A nanobody against a Psychroserpens algicola lipocalin

A site that mixes greasy and acidic side chains poses a chemical problem: how to bury the first without leaving the second short of water or a polar partner. The target here, a lipocalin family protein from Psychroserpens algicola, presents such a site to a nanobody. All structures and binding outcomes below are computer predictions, not measurements.

Target sequence: MKTIKHLGLLVLALLTINCSGDDDNNSDGELTVRELLISGKWYNESVTPGSYTDCEKMSYIQFSNNGTFTIENFEIVAGNCESFGINTASFTLTNNTDITISFEGDTINAEIISITENLLTINTDNDETVVFDKIEG

Starting nanobody: EVQLVESGGGLVQAGGSLGLSCSASGLDFDLYAMGWYRQAPGKQREFVARISRSGVTYYADTVKGRFTISRDNAKNTVYLQMNSLKPEDTAVYYCSSFRIFSPAYWGQGTLVTVSS

Predicted complex (target, then binder):
């Protein structure tokens, strides 16, 4: 039988209690990850590996509080920046980091690396790092 | 570097058939939906067909019953079999990859001309 007087067990118990809670934006005035994620359109800014054209930076994603994911992609066609239309799907956010999109019978996963009011950085499930911002273009 | 390379375009008589293929490299092909789009002279690019990563297919109404999309994940290749071709099918056909959060990738296009 182990005699346990160590902070490690208390730290584990405290971590377990903290895992039951939401981000607390009311204490600090900071928004939760979910509140930031659903805060409006997220426009393409950069991708690694690769890059976006100015037209592709018109493309955006949006997460709605009701669990809806929206995407509109743009591409140059015959010298004009044209929309490929608006598509919708469902999403979930788990552990304040894991985004799952259910689209046309497929499952797409992404990991939030960082999020602020102005920037969202994710890793895709194809090892791309994508940065979005709030600025069209 | 992601590359999509279409092949199989050419001149064909109305009522004929043509098979297109698109080879993909530089991406994890199994994670992508693949699609075919076309652009006729003076028109906007339009959707033709898409196949999900699990193999579910979708077609524009104008090609249903005449065109078949398929994929071979072992060869990183998507195909478009076009049957009962009509002059209005004349266009540059583009292969595209689609995955939410990732940038779309596009091929250079292959010209299909259907003569009456």
């Amino acid at each position: 039988m182990k005699t346990i007087k160590h902070l490690g067990l208390l730290v584990l118990a405290l971590l377990t209690i903290n895992c039951s809670g939401d981000d607390d934006n009311n204490s600090d005035g900071e928004l939760t990850v979910r509140e930031l994620l659903i805060s409006g359109k997220w426009y393409n800014e950069s991708v690694t590996p690769g890059s976006y054209t100015d037209c592709e930076k018109m493309s955006y994603i949006q997460f709605s509080n009701n669990g809806t994911f929206t995407i509109e992609n743009f591409e140059i066609v015959a010298g004009n920046c044209e929309s490929f239309g608006i598509n919708t799907a469902s999403f979930t956010l788990t552990n304040n980091t894991d985004i799952t999109i259910s689209f046309e019978g497929d499952t797409i996963n992404a990991e939030i690396i960082s999020i602020t009011e102005n920037l969202l950085t994710i890793n895709t499930d194809n090892d791309e790092t994508v940065v979005f911002d709030k600025i069209e273009g | 570097e992601v590359q999509l390379v279409e092949s199989g375009g050419g001149l064909v008589q109305a009522g004929g058939s043509l098979g297109l293929s698109c080879s993909a490299s530089g991406l994890d092909f199994d994670l992508y939906a693949m699609g075919w789009y076309r652009q006729a002279p003076g028109k906007q690019r339009e959707f033709v067909a898409r196949i999900s990563r699990s193999g579910v297919t979708y077609y524009a109404d104008t090609v249903k019953g005449r065109f078949t999309i398929s994929r071979d994940n072992a060869k990183n290749t998507v195909y478009l079999q076009m049957n009962s071709l009509k002059p209005e099918d004349t266009a540059v056909y583009y292969c595209s990859s689609f995955r939410i959060f990732s940038p779309a990738y596009w091929g250079q296009g292959t010209l299909v001309t259907v003569s009456s």

Residues are numbered sequentially along each chain, not by an antibody scheme. Swaps are always in the binder, and each design is compared with the parent sequence, the best so far.

What follows from Y32F, S52N, Y58F and F98L? Binder Y32 hydrogen-bonds to target N126, S52 grazes target E104 and D106, and Y58 and F98 rest against target E104 and F103 respectively.

Prediction: The design ranks worse and is dropped. N52 bonds to the backbone of target E104 and F58 keeps its contact, but F32 loses its hydrogen bond and L98 has no stable partner. The losses may outweigh the gain.

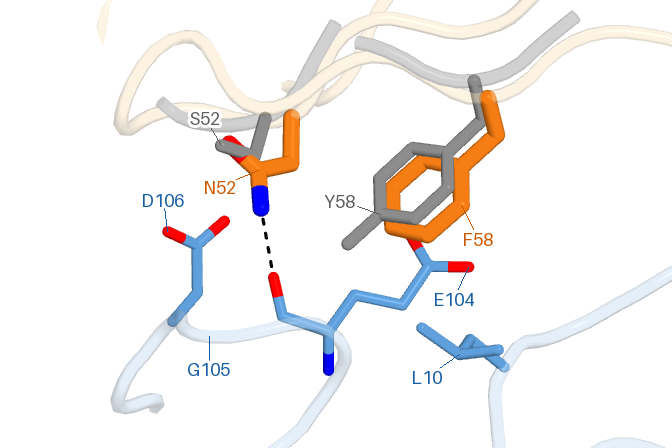
S52N and Y58F near target E104 and D106, with old side chains gray, new ones orange and target residues blue. The close-ups each come from a single predicted structure, whose polar contacts are dashed; the text counts only contacts that most of the models share.

How do Y58R and S102N fare? Binder Y58 lies against target E104, and S102 hydrogen-bonds to target E128.

Prediction: The ranking is about the same, so the parent stays. N102 preserves the bond, while R58 only brushes target E104, forming no salt bridge despite its charge.

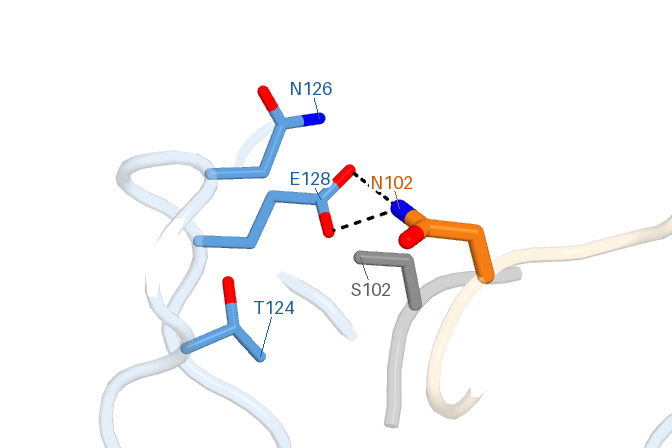
S102N with target T124, N126 and E128.

What about Y32L with P103Q? Binder Y32 bonds to target N126, while P103 skims target V47, Y52 and E128.

Prediction: Little changes in rank, and neither swap is kept. Q103 hydrogen-bonds to target N44, S59, E75 and the F74 backbone, but L32 gives up its bond. Gains and losses may cancel.

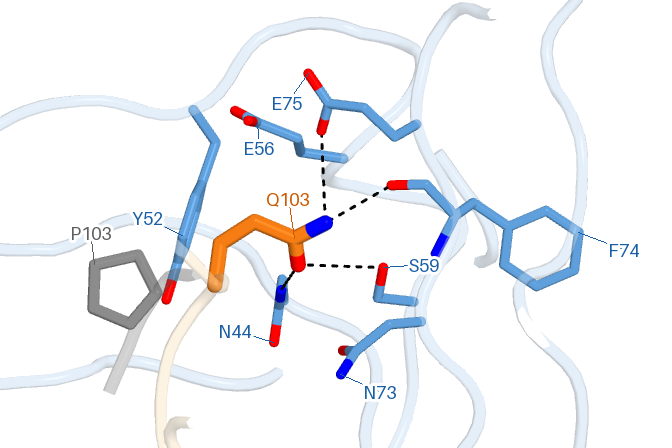
P103Q with target N44, Y52, E56, S59 and E75.

Do D28T and V56S matter? Binder D28 grazes target N126, and V56 has no lasting contact.

Prediction: The design ranks level with the parent, which stays. T28 makes no lasting contact and S56 just reaches target E104, suggesting that both are peripheral here.

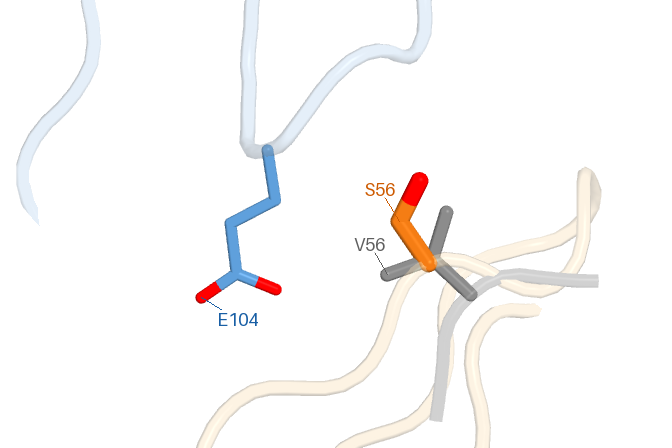
V56S beside target E104.

What happens with D28A, L31D, S54D and F98M? Binder D28 and L31 meet target N126, the former lightly. S54 bonds to target D106, and F98 touches target F103.

Prediction: This design ranks far worse and is discarded. It has no reliable modelled placement, so its contacts cannot be read. The new aspartates might be repelled by the acidic surface.

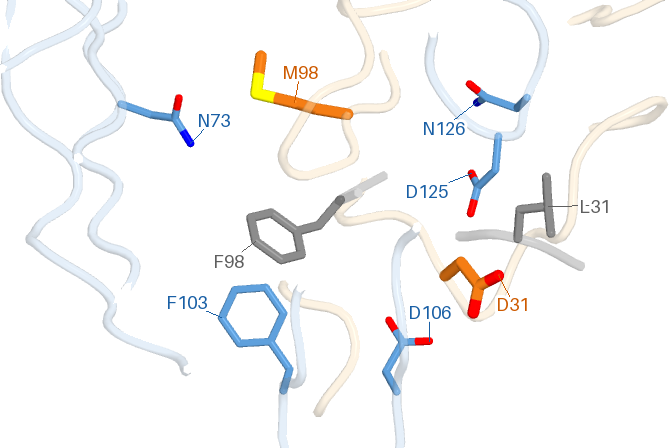
F98M and L31D with target F103, D106, D125 and N126.

Where do L27F, L31P, R99K and Y105L lead? Binder L31 touches target N126, and R99 lies against target I108 while pairing with target D125. L27 and Y105 have no stable partners.

Prediction: Binding is predicted to be worse, so the parent stands. The nanobody shifts, P31 hardly meets target N126, and K99 only grazes target E128. Positive charge alone apparently does not preserve arginine's contacts, though the other swaps may contribute.

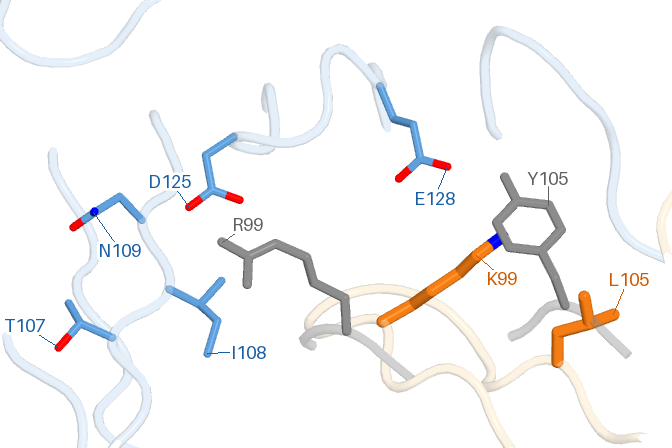
R99K and Y105L with target I108, D125 and E128.

How does R99V with I100L compare? Binder R99 contacts target I108 and D125, and I100 nestles among target F69, I101, F103 and I108.

Prediction: The pair ranks worse and is set aside. The nanobody moves, V99 loses the salt bridge, and L100 retains only target I108. Valine may be too short, and leucine differently branched from what this patch suits.

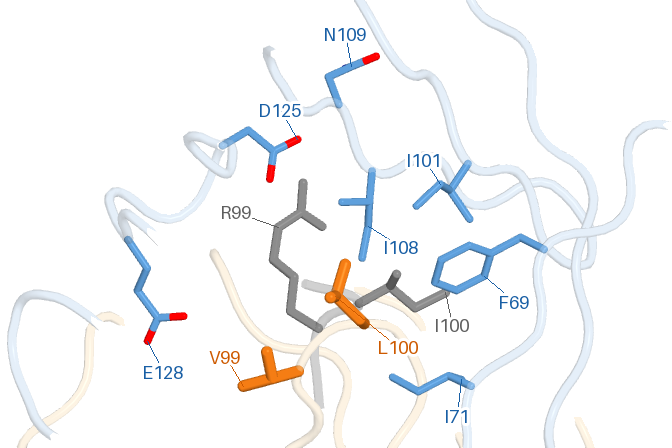
I100L and R99V with target F69, I101, I108 and D125.

What do Y58F and P103R bring? Binder Y58 rests on target E104, and P103 lightly touches target V47, Y52 and E128.

Prediction: The design ranks far better and becomes the parent. R103 forms a salt bridge with target E56, lies against target Y52 and bonds to the target's S51 backbone. Since F58 merely keeps its contact, arginine's reach and charge are the likelier cause, although it is not tested alone.

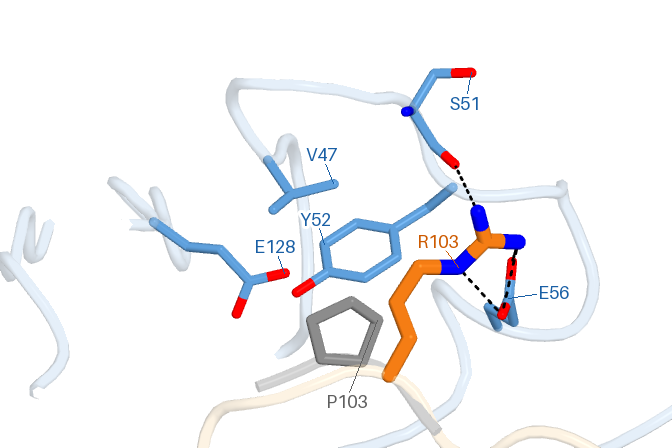
P103R with target S51, Y52 and E56.

What is the effect of R50H and F101V? Binder R50 bonds to target N87 and pairs with target E104. F101 fills a pocket of target I61, F63, F69, I101, I108, A110, I122 and T124.

Prediction: Predicted binding is far worse, and both are rejected. V101 reaches only target F69 and T124, while H50 scarcely meets target E104. An underfilled pocket and a lost salt bridge could each be costly.

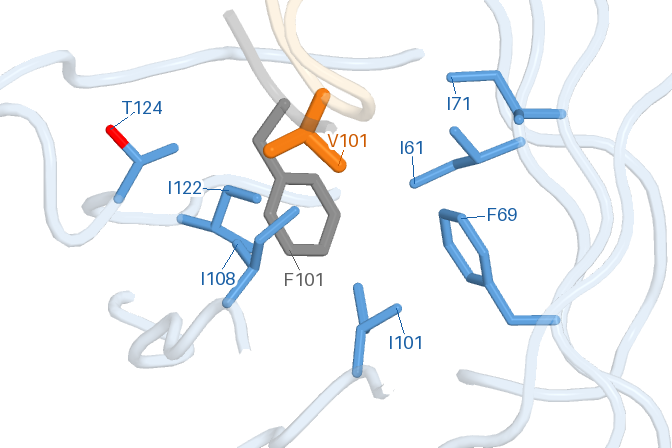
F101V with target I61, F69, I122 and T124.

How about L31I and I100L? Binder L31 touches target N126, and I100 meets target F69, I101, F103 and I108.

Prediction: The design ranks worse, leaving the parent in place. Both residues keep their partners, and L100 adds target I71. Contacts slip elsewhere, including the bond from binder S102 to target N126, but the local contacts do not explain the decline.

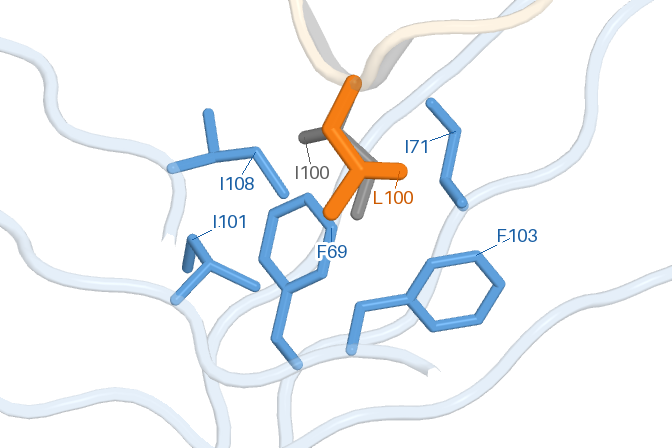
I100L with target F69, I71, I101, F103 and I108.

What comes of S52T, V56S, F58K and R99Y? Binder S52 grazes target E104 and D106, while V56 and F58 meet target E104, the former faintly. R99 contacts target I108 and D125.

Prediction: This design ranks better, and all four swaps carry forward. T52 bonds to target D106, S56 bonds to the target's E104 backbone, and K58 forms a salt bridge with that glutamate. Y99 lies against target I108, T124 and N126, bonding to the target's D125 side chain and D125 and N126 backbone. Better pairing with the acidic loops probably helps, with the credit undivided.

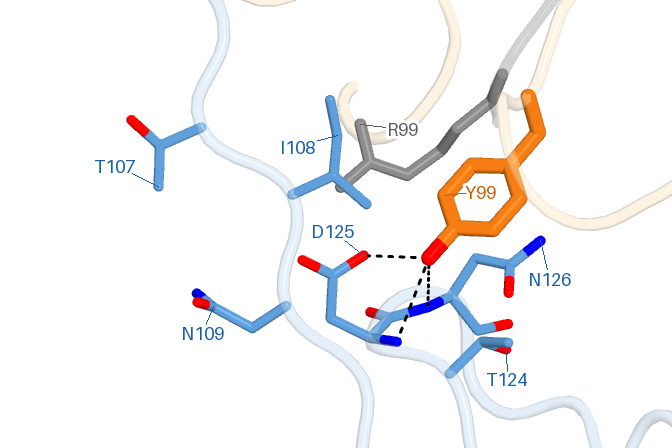
R99Y with target I108, T124, D125 and N126.

How do Y32N and Y99W do? Binder Y32 bonds to target N126, and Y99 bonds to target D125 and the adjoining backbone.

Prediction: They rank far worse and are not kept. N32 loses contact. W99 covers similar surface and bonds to target N126, but lacks tyrosine's bonds to D125 and the backbone. An aromatic ring alone may be insufficient.

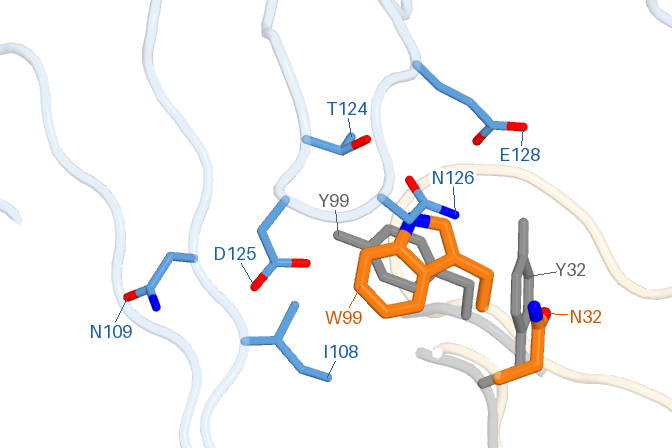
Y99W and Y32N with target I108, D125 and N126.

What results from R50H, K58R, I100L and S102Y? Binder R50 contacts target N87, F103 and E104, and K58 also pairs with E104. I100 sits in the target's hydrophobic patch, and S102 bonds to target E128.

Prediction: The design is predicted to bind far worse and is dropped. R58 keeps the salt bridge and Y102 bonds to target D125, but H50 disengages and L100 loses target F69 and I101. These last two swaps are plausible causes, since both appear in earlier losses.

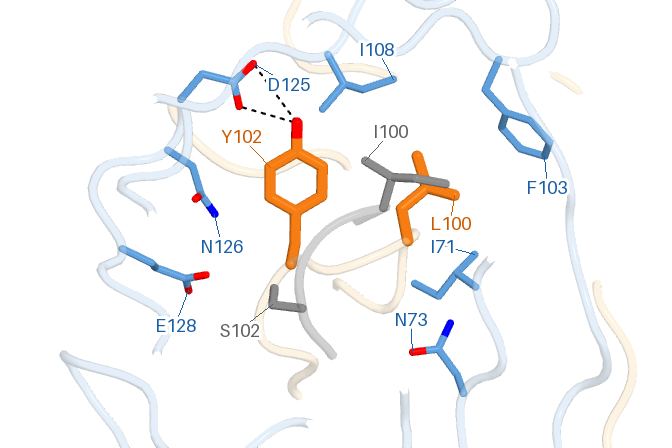
I100L and S102Y with target I71, F103, I108 and D125.

What do F98L and I100V do? Binder F98 touches target F103, and I100 meets target F69, I71, I101, F103 and I108.

Prediction: The pair ranks better and becomes the parent. Both smaller residues keep those partners, and binder R103 gains target V47 and the P49 backbone. Valine shares isoleucine's branching near the backbone and may let the loop settle. F98L also appears in an earlier loss, so its value may depend on context.

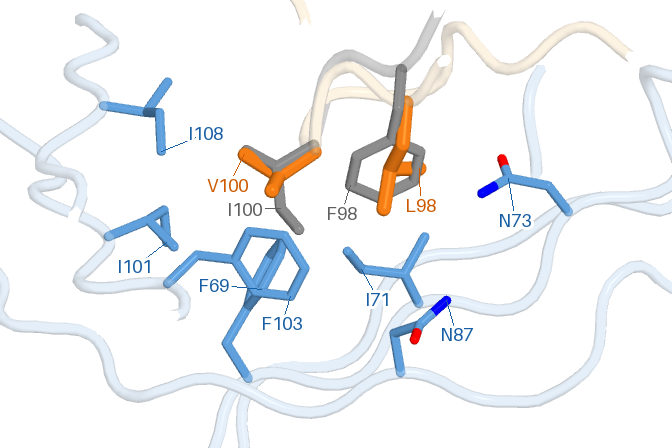
I100V and F98L with target F69, I71, I101, F103 and I108.

What of Y99I with R103K? Binder Y99 bonds to target D125 and the adjoining backbone. R103 now pairs with target E128, touches target V47 and bonds to the target's P49 backbone.

Prediction: The design ranks far worse, and the parent remains. I99 only touches target N126, while K103 turns to target Y52 and E56. Its salt bridge apparently cannot offset the lost hydrogen bonds.

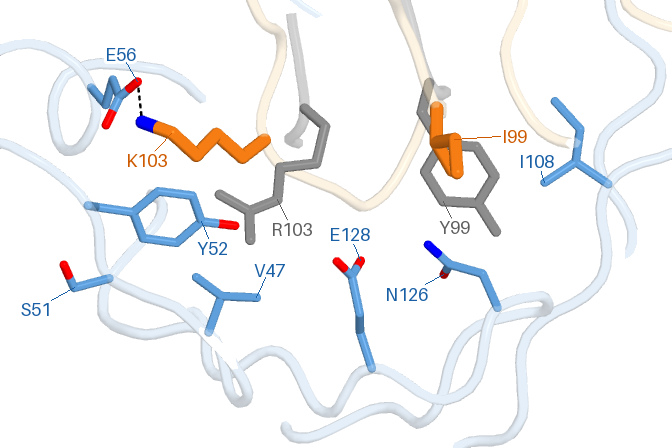
R103K and Y99I with target Y52, E56, N126 and E128.

The best design carries S52T, V56S, Y58K, F98L, R99Y, I100V and P103R. It ranks far better than the start, with a confidently predicted interface.

Final nanobody: EVQLVESGGGLVQAGGSLGLSCSASGLDFDLYAMGWYRQAPGKQREFVARITRSGSTKYADTVKGRFTISRDNAKNTVYLQMNSLKPEDTAVYYCSSLYVFSRAYWGQGTLVTVSS

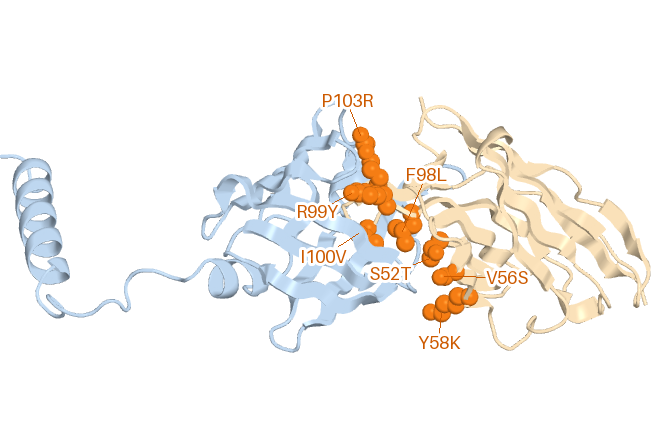
The final complex, with the target pale blue, the binder pale orange and changed side chains as orange spheres.

The predictions favor a hydrophobic CDR3 tip surrounded by partners for the target's acids. Binder F101 supplies a large ring for the pocket around target F69, I108 and I122, with a compact, beta-branched V100 beside it and L98 against target F103. Flanking them, binder Y99 offers a ring and hydroxyl to the target's D125 loop, and R103 offers reach and charge near target E56 or E128. In CDR2, binder R50 and K58 meet target E104 with positive charge, while T52 and S54 hydrogen-bond to target D106.

Judging from swaps made in combination, the predictions argue against shrinking binder F101, placing leucine at 100 or histidine at 50, replacing Y99 or R103 with look-alikes, and adding acids opposite the target's own.